# Mutating a minibinder against UPF0340 protein PL11_004445

The target is UPF0340 protein PL11_004445 from Lactobacillaceae.

Target sequence: MSLENVKADLDAVLSEYFEEVKYPKNSLFVVGCSTSEIRGAWKGTSSSLDVGKVVYETVMDFLIPRKIEVAIQGCEHINRSLLMERATADRFGYEEVAVVPAMHAGGGTQVAAYQAMNDPVEVEHIQAFGGIDIGGTEIGMHVKFVQIPMRTQQRKVGEANVTCLKSRPKLVGGIRAQYEFTDNNLVE

Starting binder sequence: HRRSPADVEYFRELLAADKAGDEDAVEALGERVPRLSPADRKMAVQIIRHYWQNGRVDEDFLRRFGLN

Backbone model:
């Protein structure tokens, strides 16, 4: 297991994802990432922060050219708050919260992103267009409803299982929709 | 290492899109970045980031890499 393998795994996932999923301009992509799950039993010389840097940089290689904004999920110790550029938060009207990430409260990917961003802030409650979950961190709460899971041929980043999400508009008032509960609702 | 004909054409297209002020073309080229060689991918990201920030490519950057 090496940082080069982590980058190659993530490249494969994101290449397939963005080939299939088209984002609106200036939309938002969320990253959930457990660096410890990526490492698994790996005892190499690379730190969790080094893994976080590779993850962030690789993601940004796909997002920046596409003009897609990023949000990085923190751990439960900071209520899974989302790290992003202040300009991004302002564009979407998100409320800043008064925390900063640490390795023990936020995680290695947020710390790496914080160091790389121009004016990082934490926010709560976003509605991302889609995202990637690396290591079972659960990102569905951050993706606009209706989130749709997407399977990629590359299933892992390092030792971590990967789930991708996209979204579609809600299907409200479909052909079979009912708006009153009557005895007819009991048929079939 | 010489740049592949495909990567040469990519940067030629990007320069043409910049000169035309064609933001939709730049966006389409952004989607093709992962198809570039690793070195050219990093270069393309820097050029496109500058374009989104400034509305044009950095001509000094292009000159340094023989792209103008």
């Amino acid at each position: 297991m090496s940082l080069e393998n982590v980058k190659a795994d993530l490249d494969a996932v994101l290449s397939e994802y963005f080939e299939e999923v088209k984002y609106p301009k200036n939309s938002l992509f969320v990253v959930g990432c457990s660096t410890s799950e990526i490492r698994g039993a790996w005892k190499g010389t690379s730190s969790s922060l080094d893994v976080g840097k590779v993850v962030y940089e690789t993601v940004m290689d796909f997002l920046i050219p596409r003009k897609i904004e990023v949000a990085i999920q923190g751990c439960e110790h900071i209520n899974r708050s989302l790290l992003m550029e202040r300009a991004t938060a302002d564009r979407f009207g998100y409320e800043e919260v008064a925390v900063v990430p640490a390795m023990h409260a936020g995680g290695g990917t947020q710390v790496a992103a914080y160091q790389a961003m121009n004016d990082p802030v934490e926010v709560e409650h976003i509605q991302a267009f889609g995202g990637i979950d690396i290591g079972g961190t659960e990102i569905g709460m951050h993706v606009k409803f209706v989130q749709i899971p997407m399977r990629t041929q590359q299933r892992k980043v390092g030792e971590a299982n990967v789930t991708c999400l996209k979204s579609r508009p809600k299907l409200v008032g479909g052909i079979r929709a009912q708006y009153e509960f009557t005895d007819n609702n009991l048929v079939e | 290492h010489r740049r592949s004909p495909a990567d040469v054409e990519y940067f030629r297209e990007l320069l043409a899109a910049d000169k035309a002020g064609d933001e939709d073309a730049v966006e389409a080229l952004g989607e093709r970045v992962p198809r570039l060689s690793p070195a050219d991918r990093k270069m393309a990201v820097q050029i496109i980031r500058h374009y989104w920030q400034n509305g044009r490519v950095d001509e000094d950057f292009l000159r340094r890499f023989g792209l103008n």

Every structure and binding outcome here is predicted by computation, not measured.

## Trial 1

Suppose E27→W is introduced into the starting binder. What happens to its binding?

Prediction: It likely improves, making this the running best. On binder helix 2, glutamate forms a salt bridge with target K25. Tryptophan instead lies against target P24, K25 and R66 and hydrogen-bonds to the R66 backbone. Broader packing apparently outweighs the lost charge pair.

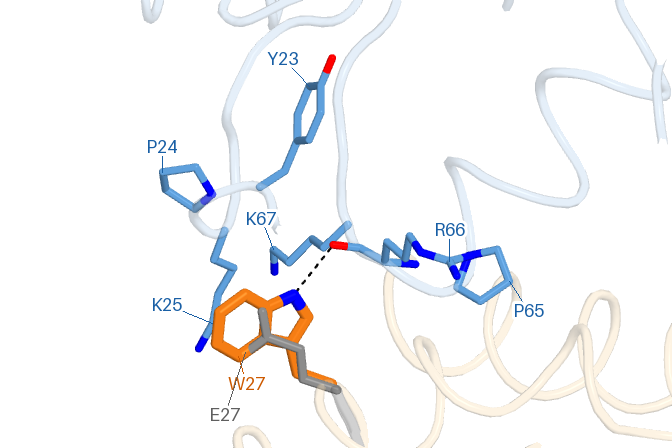
E27→W beside target P24, K25 and R66, with the old side chain gray, the new one orange and target residues blue. Each close-up shows one of several predicted models, with close polar atoms joined by dashes; a bond that most other predictions lack is treated as absent in the text.

## Trial 2

Is G30→S predicted to strengthen or weaken binding?

Prediction: It weakens it, so glycine stays. Serine packs against target P65 and hydrogen-bonds to its backbone, where glycine only grazes. Despite gains elsewhere, binder D24 loses its salt bridge, and W27 and W52 lose hydrogen bonds to the target backbone. The added bulk may shift the binder.

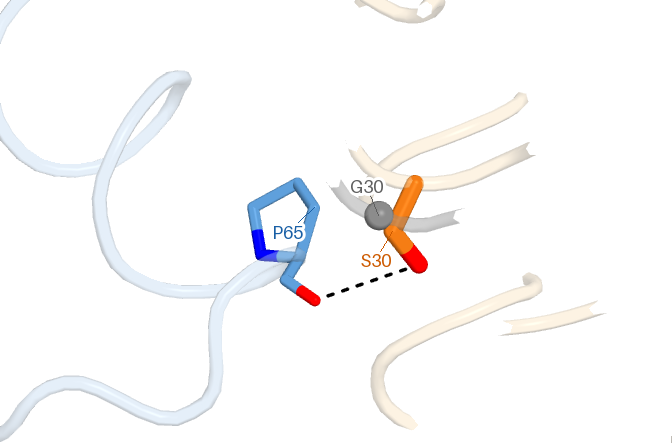
G30→S beside target P65.

## Trial 3

Is the W27→D variant expected to keep, gain or lose binding?

Prediction: It likely loses binding, and tryptophan remains. Aspartate pairs with target K25 but gives up the ring's packing and hydrogen bond, while binder D24 loses its own bridge to K25. Charge seems a poor substitute for surface here.

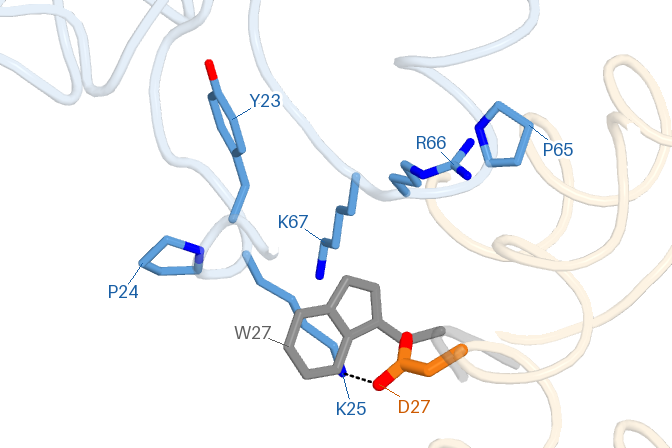
W27→D near target P24, K25 and R66.

## Trial 4

Will W27→E/G30→A let the binder engage the target more strongly?

Prediction: No, far less strongly, and neither mutation is kept. No reliable bound arrangement emerges. Besides losing tryptophan's packing, this variant differs from the start only by alanine, which suggests that even a methyl group crowds target P65 and R66.

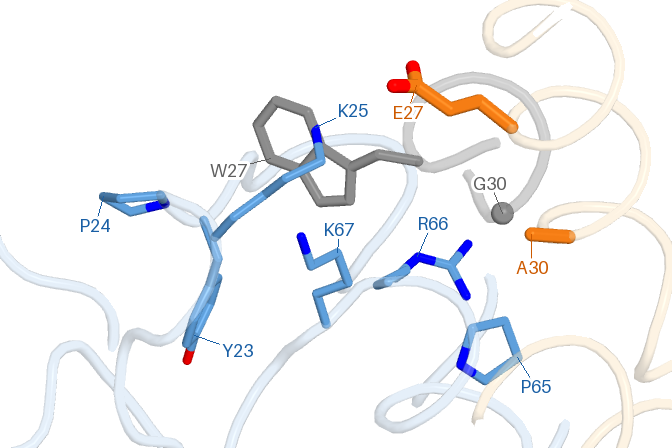
W27→E/G30→A near target K25, P65 and R66.

## Trial 5

Suppose the binder carries W52→Q. How does binding respond?

Prediction: It probably weakens greatly, so the running best stands. On binder helix 3, tryptophan rests against target I64 and K67 and hydrogen-bonds to the I64 backbone. With glutamine the binder cannot be placed confidently, suggesting that the large ring is an anchor.

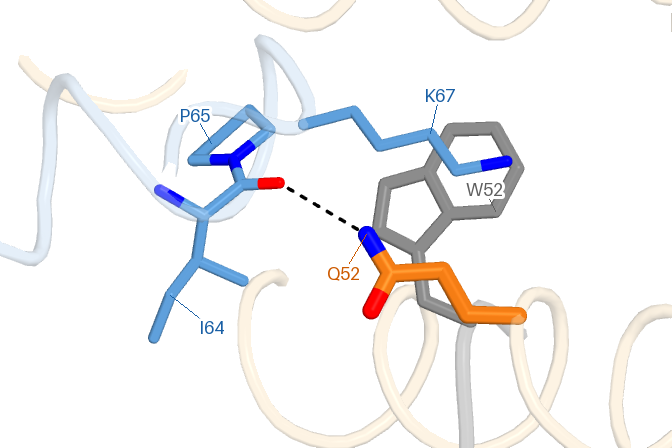
W52→Q beside target I64, P65 and K67.

## Trial 6

Should I48→E strengthen or weaken binding?

Prediction: It weakens it sharply and is dropped. Isoleucine, on binder helix 3, touches target P65, while the variant has no dependable docking. Burying a charge against that nonpolar ring is plausibly costly.

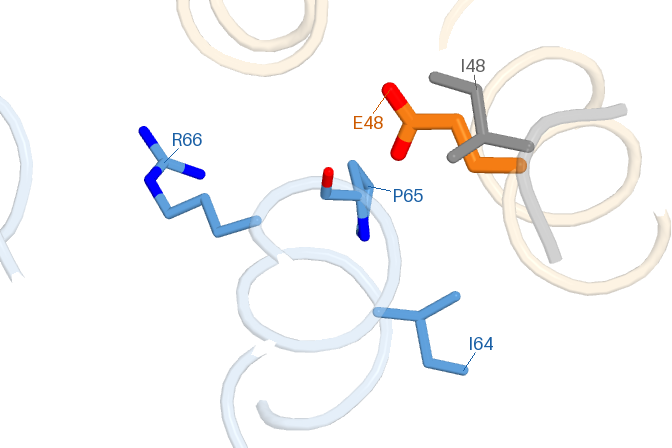
I48→E, laid onto the earlier design's pose, near target I64, P65 and R66.

## Trial 7

Would the V33→I variant keep, gain or lose binding?

Prediction: It likely loses a great deal, so valine stays. Binder V33 meets target P65 from helix 2. Isoleucine is only one carbon larger, yet leaves the complex uncertain, hinting at a fit with little spare room.

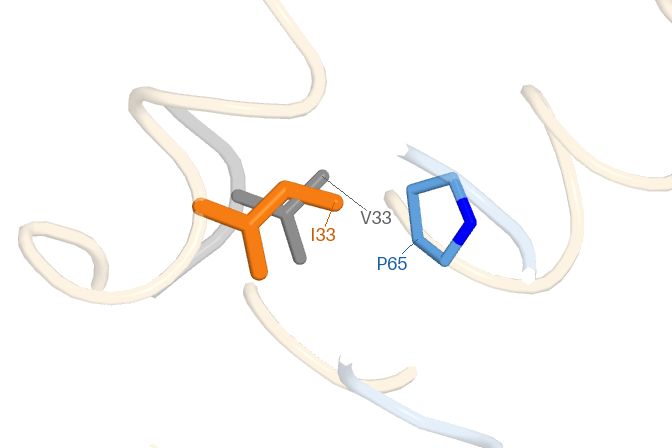
V33→I beside target P65.

## Trial 8

Will E31→D give the binder a firmer hold?

Prediction: Yes, and it joins W27 in the running best. On binder helix 2, E31 makes a backbone hydrogen bond to target R66, whereas aspartate forms salt bridges with target K22 and R66. The shorter side chain seems to position its charge better between them.

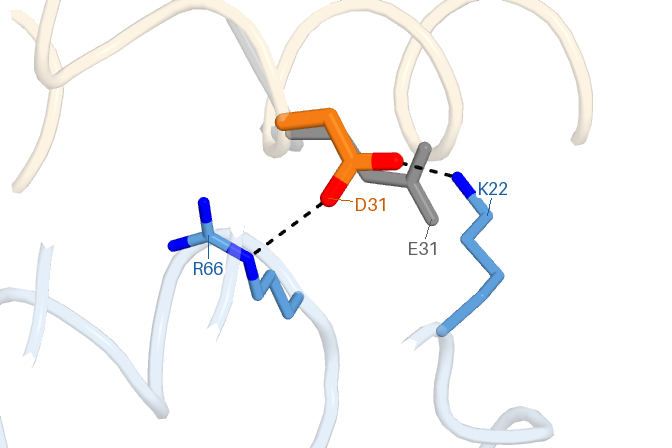
E31→D with target K22 and R66.

## Trial 9

Suppose P34→L/R41→A is introduced. What becomes of binding?

Prediction: It probably falls steeply, and both mutations are discarded. Leucine extends proline's contact with target F62 to S15, F18 and R66. Alanine loses arginine's light touch on target D11, and binder V45 leaves target I64. The extra packing evidently does not compensate, though neither mutation can be blamed alone.

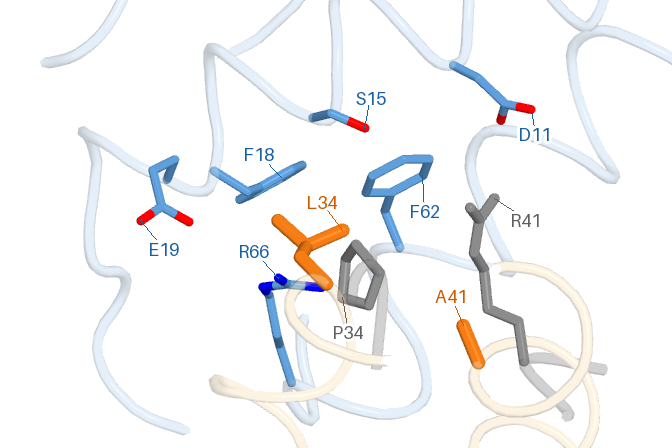
P34→L/R41→A among target D11, S15, F18, F62 and R66.

## Trial 10

Is V45→N predicted to tighten or loosen binding?

Prediction: It loosens it greatly, so valine remains. From binder helix 3, valine nestles against target D61, I64 and P65. Asparagine trades this for a hydrogen bond to D61, apparently a poor exchange on a largely nonpolar patch.

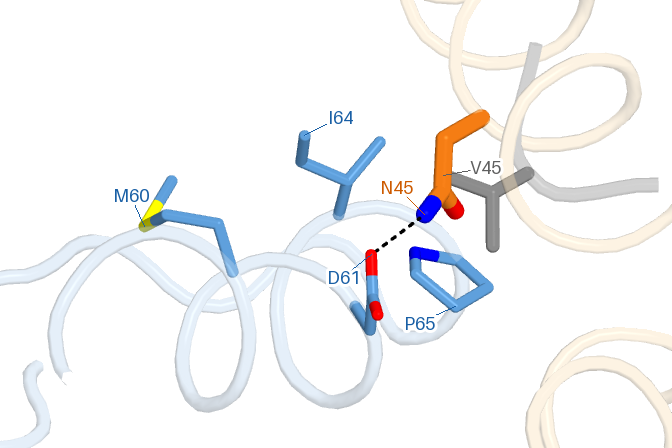
V45→N beside target D61, I64 and P65.

## Trial 11

Is E23→A/R41→A expected to preserve, raise or lower binding?

Prediction: It likely lowers it severely, and neither mutation is retained. Binder E23 and R41 only brush target K67 and D11, respectively, so their contacts do not explain why the variant lacks a credible placement. R41→A is shared with trial 9, which casts suspicion on it without isolating it.

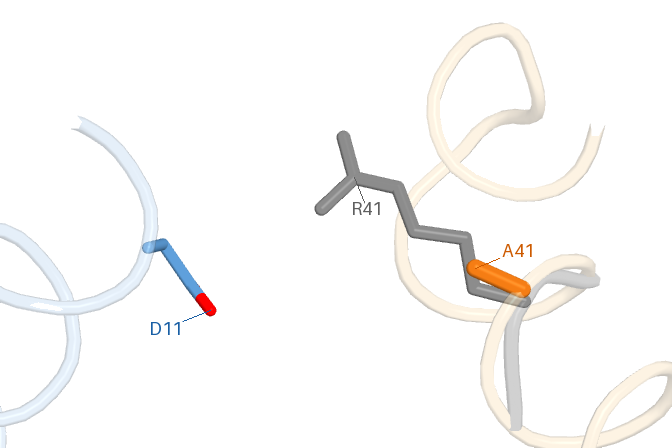
R41→A, with the variant laid onto the earlier design's pose, near target D11.

## Trial 12

Will P34→N/M43→Q let the binder engage more strongly?

Prediction: Yes, more strongly, and both enter the running best. Asparagine keeps proline's contact with target F62 and adds hydrogen bonds to target R66 and the D61 backbone. Binder position 43 makes no lasting target contact before or after. The new bonds are a plausible cause, but the mutations are not tested separately.

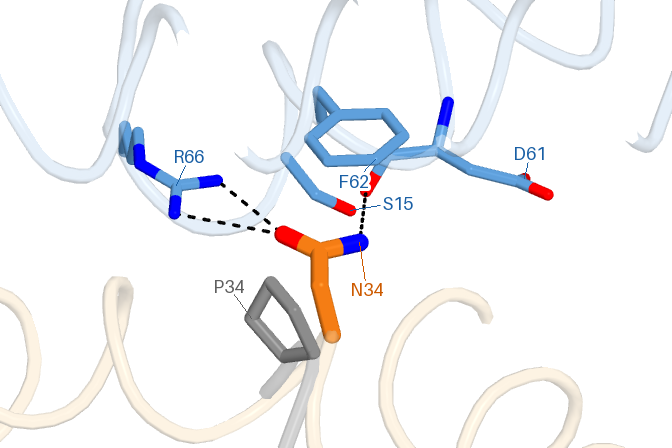
P34→N among target D61, F62 and R66.

## Trial 13

Suppose R41→L is made. What happens to binding?

Prediction: It probably weakens, so arginine stays. In the running best, R41 on binder helix 3 forms a salt bridge with target D11, despite the nearby positive charge of target K7. Leucine leans on target D61 instead. Binder W52 gains a hydrogen bond, but E23 and W27 lose contacts, suggesting that arginine helps seat the wider interface.

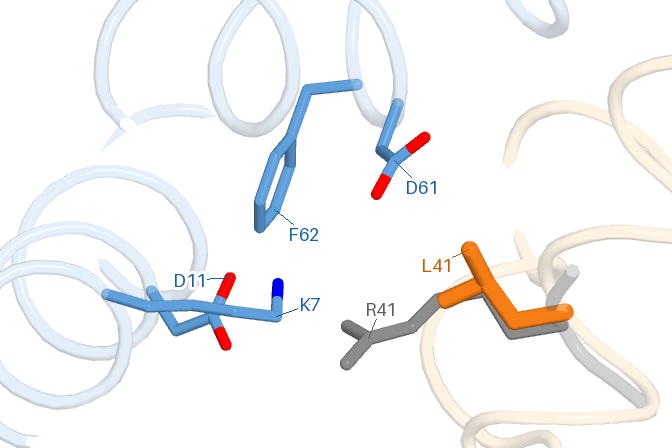
R41→L near target K7, D11 and D61.

## Trial 14

Does N34→D/R41→E strengthen or weaken predicted binding?

Prediction: It weakens it drastically, and the running best is unchanged. No trustworthy complex results. The mutations replace a hydrogen-bond donor and a salt-bridge partner with acids near target D61 and D11, so repulsion is a reasonable explanation, although each mutation's share is unknown.

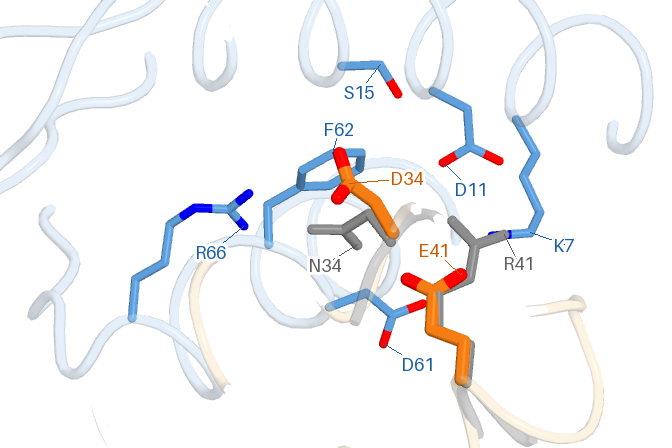
N34→D/R41→E, laid onto the earlier design's pose, near target D11, D61 and R66.

## Trial 15

Is the W27→Q variant expected to keep, gain or lose binding?

Prediction: It likely loses heavily, so tryptophan is kept. The ring spans target K25, P65, R66 and K67. Glutamine touches just R66, hydrogen-bonding to its backbone. Some contacts form elsewhere, but binder E23 and D24 lose their salt bridges. Broad coverage again appears to matter.

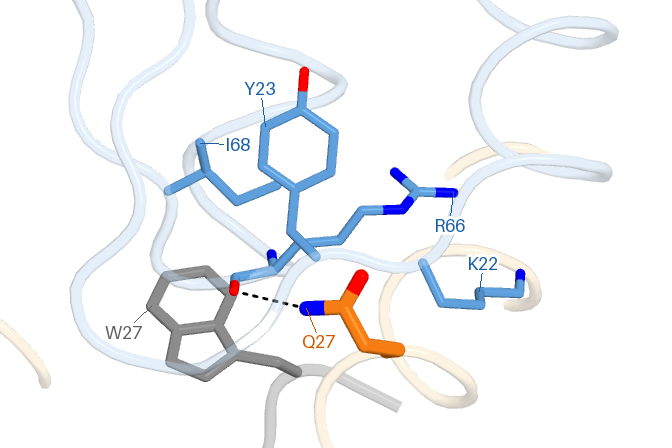
W27→Q, with the old binder laid onto the new pose, near target K22, Y23, R66 and I68.

## What does this target want from a binder?

The best design carries E27→W/E31→D/P34→N/M43→Q and is predicted to bind far better than the start, with a confidently modelled interface.

Final sequence: HRRSPADVEYFRELLAADKAGDEDAVWALGDRVNRLSPADRKQAVQIIRHYWQNGRVDEDFLRRFGLN

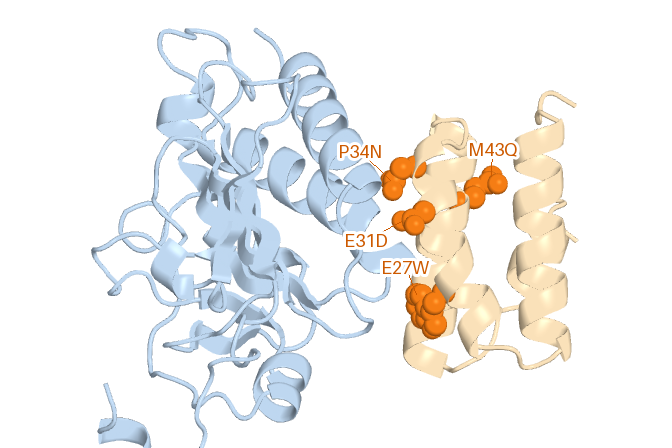
The final complex, with the target pale blue, the binder pale orange and side chains that differ from the start as orange spheres.

The predictions favor close packing of binder helices 2 and 3 around target I64 through K67. Tryptophans at binder positions 27 and 52 supply broad surfaces, V33, V45 and I48 cover target I64 and P65, and glycine at 30 appears to allow a close approach.

Around that core, they favor well-placed polar groups on the binder: aspartate at 31 for target K22 and R66, arginine at 41 for target D11, and asparagine at 34, introduced alongside Q43, for hydrogen bonding. Binder E23, D24 and R35 add modelled salt bridges to target K67, K25 and E19, respectively.

They disfavor extra bulk at binder positions 30 and 33, polar replacements at 27, 45, 48 and 52, and paired acids at 34 and 41. A new hydrogen bond or salt bridge does not appear to repay the loss of broad packing.